Substitutions in a minibinder against an Enterobacteriaceae bacteriophage protein

The starting design was an 82-residue minibinder that lay against its target, a bacteriophage protein from Enterobacteriaceae, through two helices. All structures and effects described here were computed, and none rests on a binding measurement.

Target sequence: MKLLVTYIRWSTKEQDSGDSLRRQTNLIDAFYSKHKNDYYLLPAHRYVDKGKSGFHQQHKNQGSDFRRMFENVMSGAIPEGSLIVVENFDRFSRADIDTAIDDVRQILRKGVSILTLGDGELYDKSALTDPVKLIRLAP

Starting binder: GLSKKERKEEEAREEELEDLELLAEIREGHIAAYSNEIIRTGRLAKKSGSPAFKAIAKKKLKHYGSERQHAREQLAEVKAEM

The two are predicted to dock like this:
Amino acid sequence: MKLLVTYIRWSTKEQDSGDSLRRQTNLIDAFYSKHKNDYYLLPAHRYVDKGKSGFHQQHKNQGSDFRRMFENVMSGAIPEGSLIVVENFDRFSRADIDTAIDDVRQILRKGVSILTLGDGELYDKSALTDPVKLIRLAP
Amino acid sequence: GLSKKERKEEEAREEELEDLELLAEIREGHIAAYSNEIIRTGRLAKKSGSPAFKAIAKKKLKHYGSERQHAREQLAEVKAEM
């Protein structure tokens, strides 16, 4: 069985979304329940960032769960073959698109895949050489 | 009574508190998971006797300790919002 890693970013103040932690947790838990024969989930690898309005964001590269998850992929604490599950790519809060693409590329180079549950797209190492897949990472 | 605007704000705060409670449970899970890894790694290092294994275990203990401390700080932040 392979490690399932989960990432959520949510804000109760976002205008257009039912963007609650409970809703996204339920979505991810439904995926896990359906795939229990393929993946195992550990509490240490349930990553969550609480979004803020755009003017009160903390520093994105320090203290965030996304940064901790990223560092754990780079160090091998999240091993090759693991799957990161997120609702949509925009949950990886970004200052700019180049930073977001670079982070994703490094994760994929380590052999860790990403699944976006909103559209069902799987990004693995093959996406590094597939320009159609990389365009999907752009907002 | 409460105005329509005030009622909507009260409902939004109640929903926020429910999410904060769930987040606190998640942060507590992080702390417990890394505490268990610290205990397990320490026991294995004590039994091994190998200097190479003990060096690897020391690095793991430093990592798990750092992750646990970070989770403790995150939990304190959640509780401050409640």

On the binder's first helix, L22, L23 and I26 covered a surface formed by target W10, L21, R22, T25, R46 and V48, while D19, R27 and H30 hydrogen-bonded to target backbone. R27 also paired with target D65. On the second helix, E67 and E81 formed salt bridges with target R68 and K50, respectively. Each variant was made from, and compared with, the best design so far, called the incumbent.

1. H63Q left predicted binding about the same. Histidine at this second-helix position only grazed target N72, and glutamine, a polar residue of similar reach, grazed target N72 and S75. The starting design remained the incumbent.

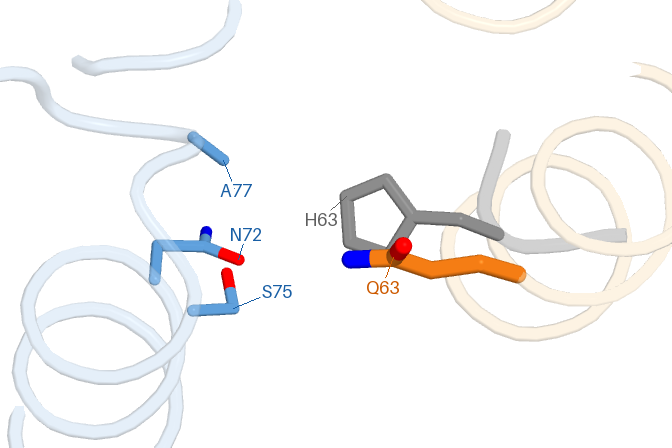
H63Q near target N72, S75 and A77, with the old side chain gray, the new one orange and target residues blue. Dashes in these pictures mark polar contacts in a single prediction; the description keeps to bonds found in a majority of the models.

2. R27I made predicted binding far weaker. From the first helix, arginine had bonded to the backbone of target V48 and formed a salt bridge with target D65. Isoleucine's short hydrocarbon side chain can do neither, which probably explains why the variant could not be placed reliably on the target.

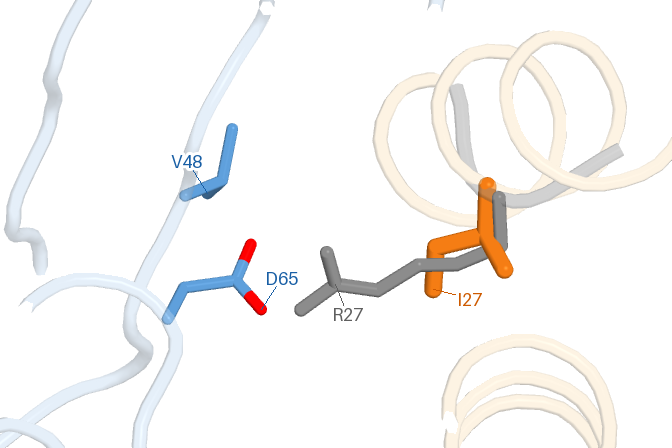
R27I with target V48 and D65.

3. With E67A, predicted binding was weaker. Alanine gave up the salt bridge to target R68 and made no lasting contact in its place. Binder H63 gained a hydrogen bond to target N72, apparently too little to compensate.

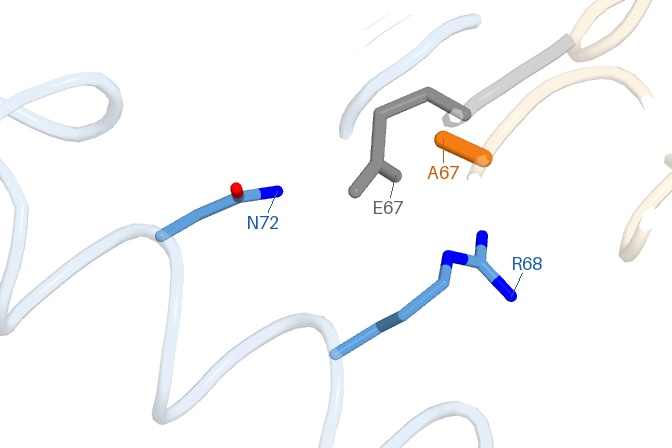
E67A with target R68 and N72.

4. E81Y weakened predicted binding. Near the end of the second helix, glutamate had paired with target K50, whereas the neutral tyrosine found no consistent partner. The lost charge pair was the likely cost.

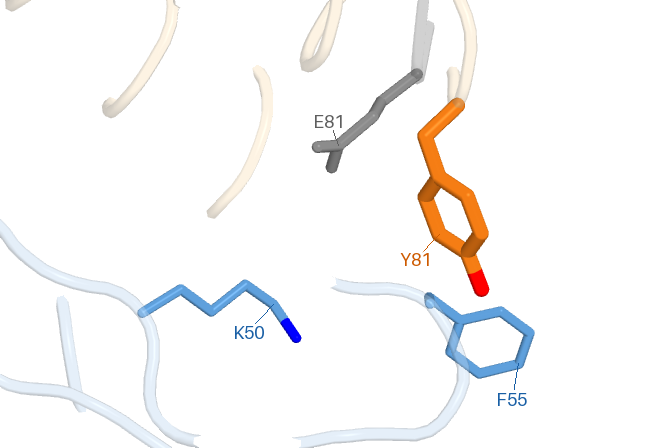
E81Y with target K50 and F55.

5. Predicted binding was weaker with H63N. Histidine's light touch on target N72 disappeared. Asparagine is shorter than histidine or glutamine and may have lacked the reach, although so faint a contact is an uncertain explanation.

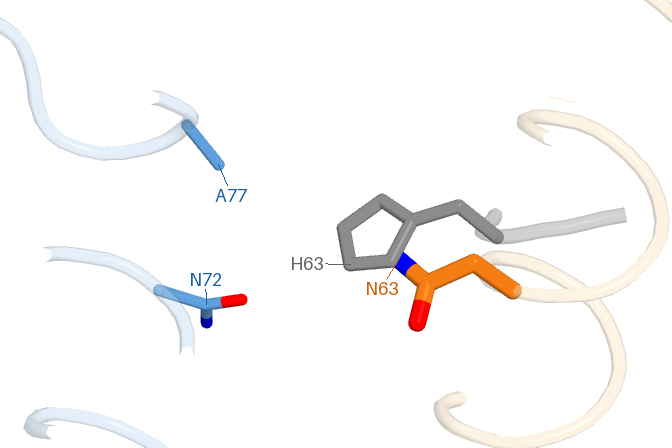
H63N with target N72 and A77.

6. L22N gave weaker predicted binding. The first-helix leucine had nestled against L21, R22 and T25 of a target helix, but asparagine retained only L21. A polar amide seems a poor substitute for a hydrocarbon that can lie along these side chains.

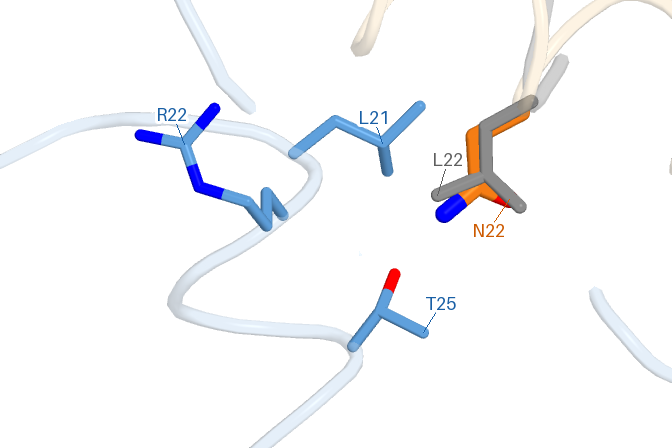
L22N with target L21, R22 and T25.

7. H70Y made predicted binding stronger. On the second helix, histidine had bonded to the backbone of target G63 and rested against target G63 and R68. Tyrosine kept the R68 contact and hydrogen-bonded to target D65, an acid well suited to its hydroxyl, which may explain the gain. Elsewhere, binder Q74 lost its own bond to target D65, and binder H63 gained one to target N72. This variant became the incumbent.

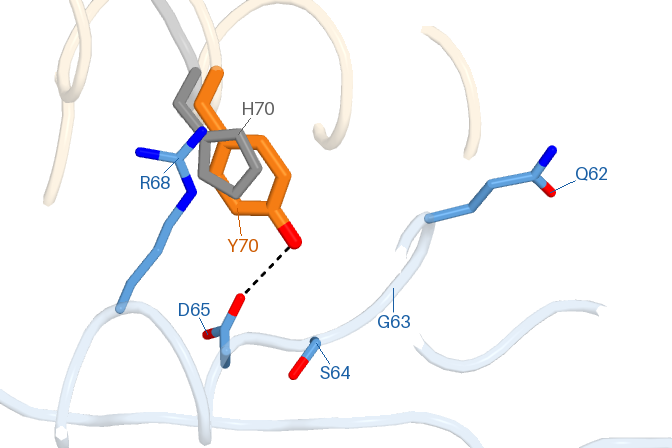
H70Y with target Q62, G63, S64, D65 and R68.

8. Predicted binding became far weaker with E67R. Arginine still touched target R68, but now as a like charge, and formed a salt bridge with target E71 instead. The binder shifted, plausibly through repulsion. Its Y34 gained a hydrogen bond to target R68, while its E16, I26 and H30 lost contacts with target T12, R46 and P43, respectively.

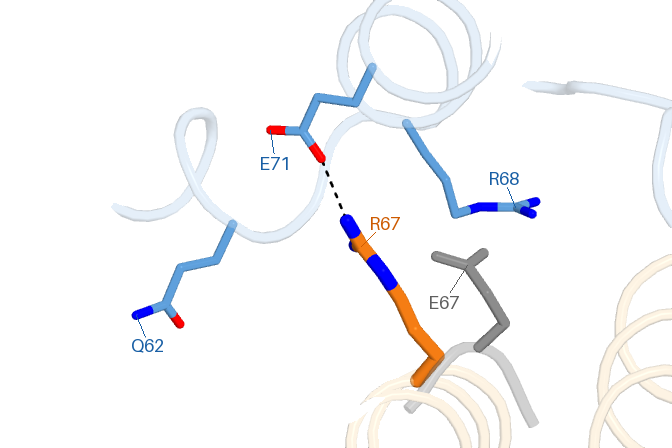
E67R with target Q62, R68 and E71.

9. I26F led to weaker predicted binding. Phenylalanine preserved the first-helix isoleucine's contacts with target R46 and V48 and added target T25, while binder Y70 came against target S64. These contacts do not explain the decline, though the bulkier ring may have fitted less comfortably.

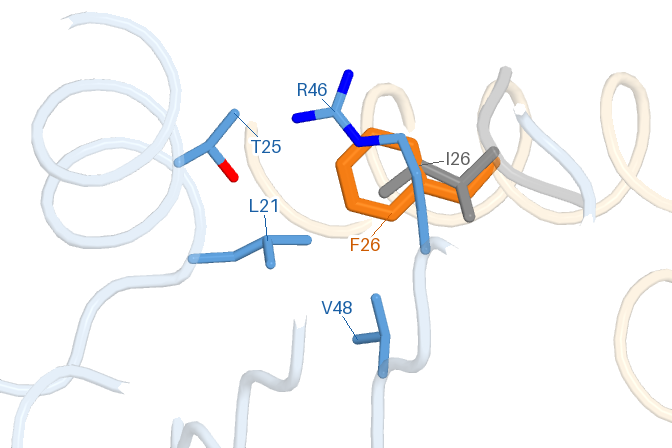
I26F with target L21, T25, R46 and V48.

10. With H30Q, predicted binding was stronger. The first-helix histidine had bonded to the backbone of target P43 and R46 and leaned on target A44, whereas glutamine kept only the R46 bond. Elsewhere, binder L20 met target W10, binder Y70 met target S64, and binder E18 formed a backbone hydrogen bond with target R22. The flexible amide may have let the whole binder settle better. This variant, carrying H70Y and H30Q, became the incumbent.

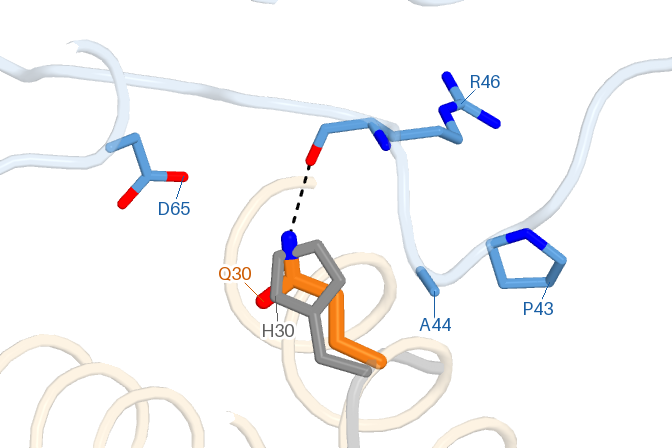
H30Q with target P43, A44, R46 and D65.

11. Y34M produced weaker predicted binding. Methionine touched target A44 as tyrosine had, but the neighboring binder A33 lost its contact with that residue, and binder H63 lost its bond to target N72. The rigid ring perhaps helped seat this part of the first helix.

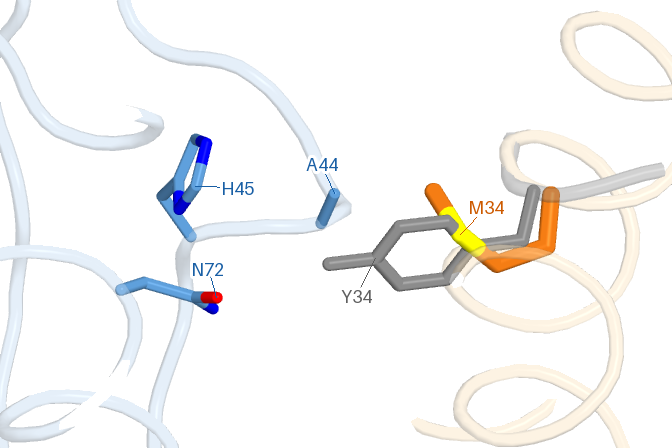
Y34M with target A44, H45 and N72.

12. I56R made no appreciable difference to predicted binding. Neither side chain at this second-helix position engaged the target consistently, so the new charge had no evident partner. Binder E18 lost its backbone bond to target R22 without apparent cost, and the incumbent stood.

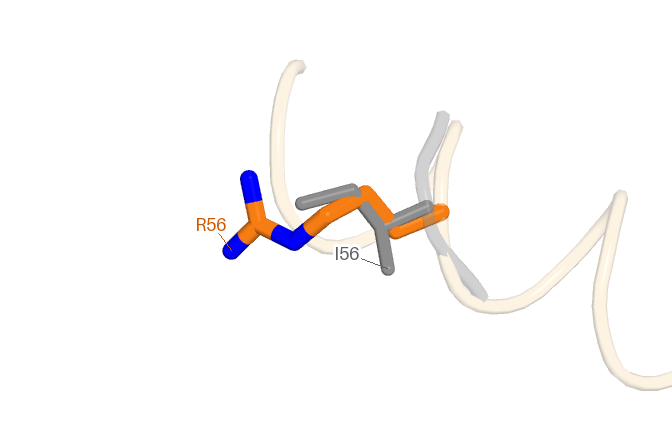
I56R, with no target residue close enough to be drawn.

13. Predicted binding was essentially unchanged by L20K. The first-helix leucine had rested on target W10, whereas lysine brought a positive charge close to target K50. Binder Y70 also left target S64. These changes look unfavorable, so the contacts do not account for the neutral result. Leucine was kept.

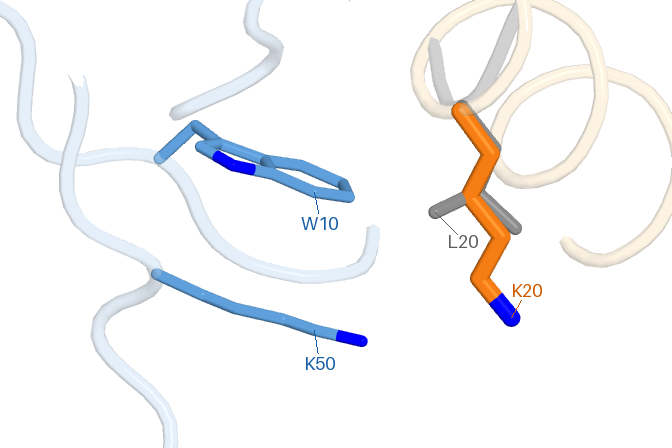
L20K with target W10 and K50.

14. E16Y left predicted binding about level. The first-helix glutamate formed a salt bridge with target K50 in the incumbent. Tyrosine hydrogen-bonded to that lysine and lay against target W10, T12 and F55. The added packing may have just offset the lost charge pair, and the substitution was not adopted.

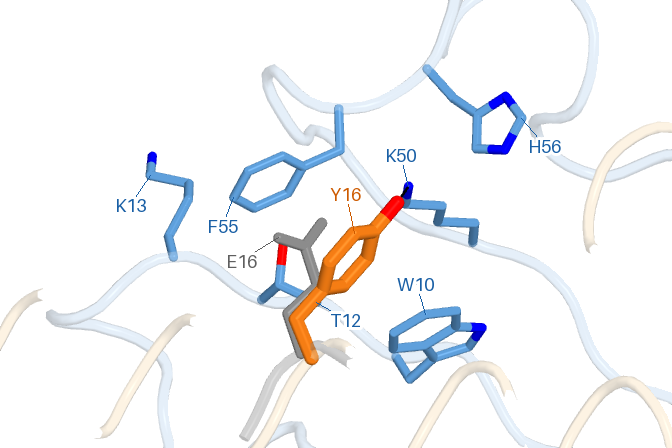
E16Y with target W10, T12, K13, K50, F55 and H56.

15. With H63K, predicted binding held steady. Lysine maintained the hydrogen bond to target N72 that histidine now made, although binder Y70 lost touch with target S64. Together with the glutamine and asparagine variants, this suggested that reach mattered more here than charge. Histidine stayed.

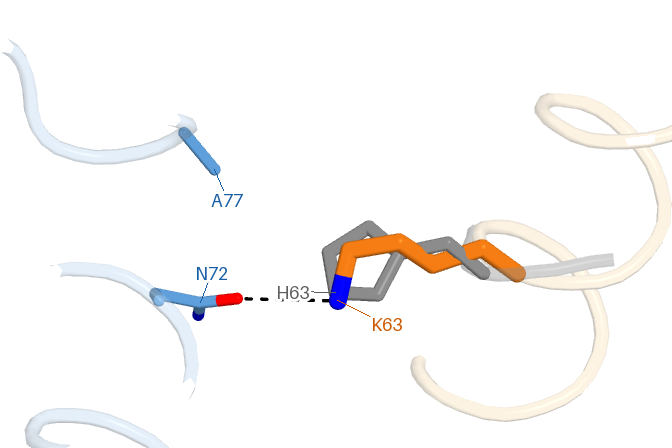
H63K with target N72 and A77.

16. E67D made predicted binding far weaker. Aspartate preserved the salt bridge with target R68 but not glutamate's packing against it. Binder Y70 lost its packing against target D65, while binder Y34 gained a bond to the backbone of target A44. Holding the salt bridge with a shorter side chain may have pulled the interface out of alignment, a cost that simply removing the charge would avoid.

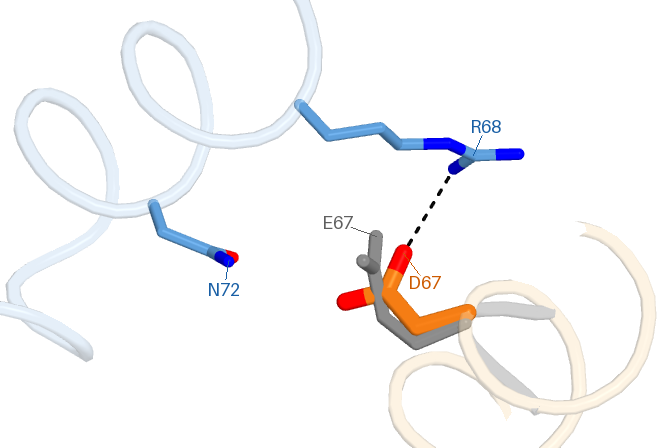
E67D with target R68 and N72.

17. A12G had little effect on predicted binding. Neither residue at this first-helix position kept contact with the target. Glycine generally destabilizes helices, but no penalty showed here, and alanine was retained.

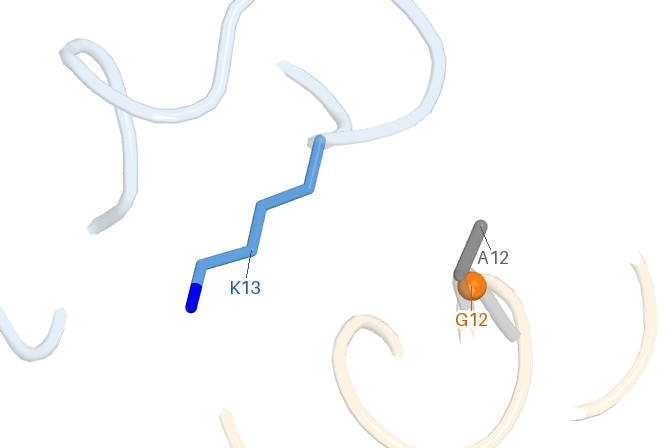
A12G with target K13.

18. Predicted binding stayed much the same with E18V. On the first helix, a backbone hydrogen bond with target R22 gave way to valine packing against that residue, and binder Y70 lost its contact with target S64. The exchange appeared roughly even, and the incumbent stood.

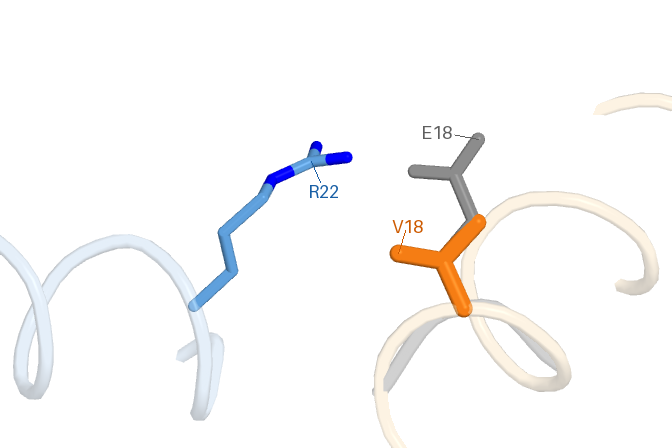
E18V with target R22.

19. E67Q resulted in weaker predicted binding. Glutamine has glutamate's length without its charge, and it merely brushed target R68 and N72. Binder E16 also lost its salt bridge with target K50. Taken with the alanine, arginine and aspartate variants, this implied that position 67 needed both the negative charge and the length.

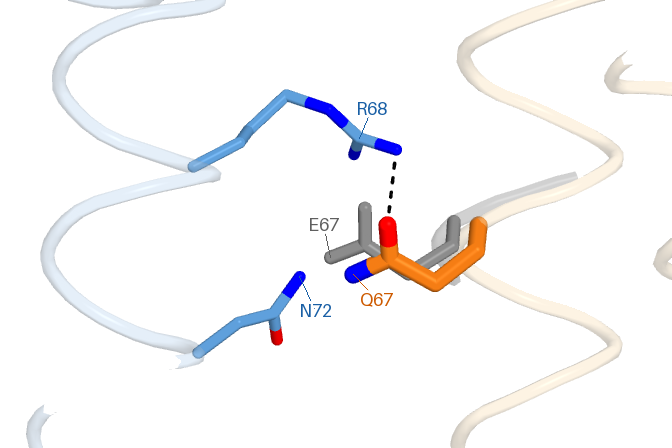
E67Q with target R68 and N72.

The best design overall was variant 10, which carried H70Y and H30Q. Its predicted binding was far stronger than that of the starting design, and its interface was modelled with confidence.

Final binder: GLSKKERKEEEAREEELEDLELLAEIREGQIAAYSNEIIRTGRLAKKSGSPAFKAIAKKKLKHYGSERQYAREQLAEVKAEM

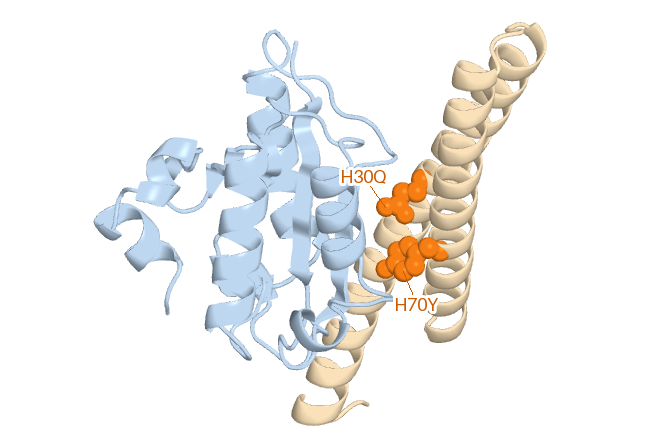
The final complex, with the target pale blue, the binder pale orange and the side chains that differ from the start as orange spheres.

Against this target, the predictions favored a first helix with aliphatic side chains at binder positions 22 and 26, facing target L21, R22, T25, R46 and V48. Beside them, they favored arginine at 27 for target D65 and the V48 backbone, glutamine at 30 for the target R46 backbone, and tyrosine at 34 against target A44. Binder D19 and L23 also contacted the target in both the starting and final designs, but were never varied. On the second helix, the preferred residues were glutamate at 67 for target R68, tyrosine at 70 for target D65 and R68, and glutamate at 81 for target K50.

Binder positions 12, 16, 18, 20 and 56 tolerated the one substitution tried at each, and 63 accepted longer polar residues. The predictions argued most strongly against giving up the arginine at 27 and against reversing the charge or shortening the acid at 67. They also disfavored neutral residues at 67, asparagine at 22 or 63, phenylalanine at 26, methionine at 34 and tyrosine at 81.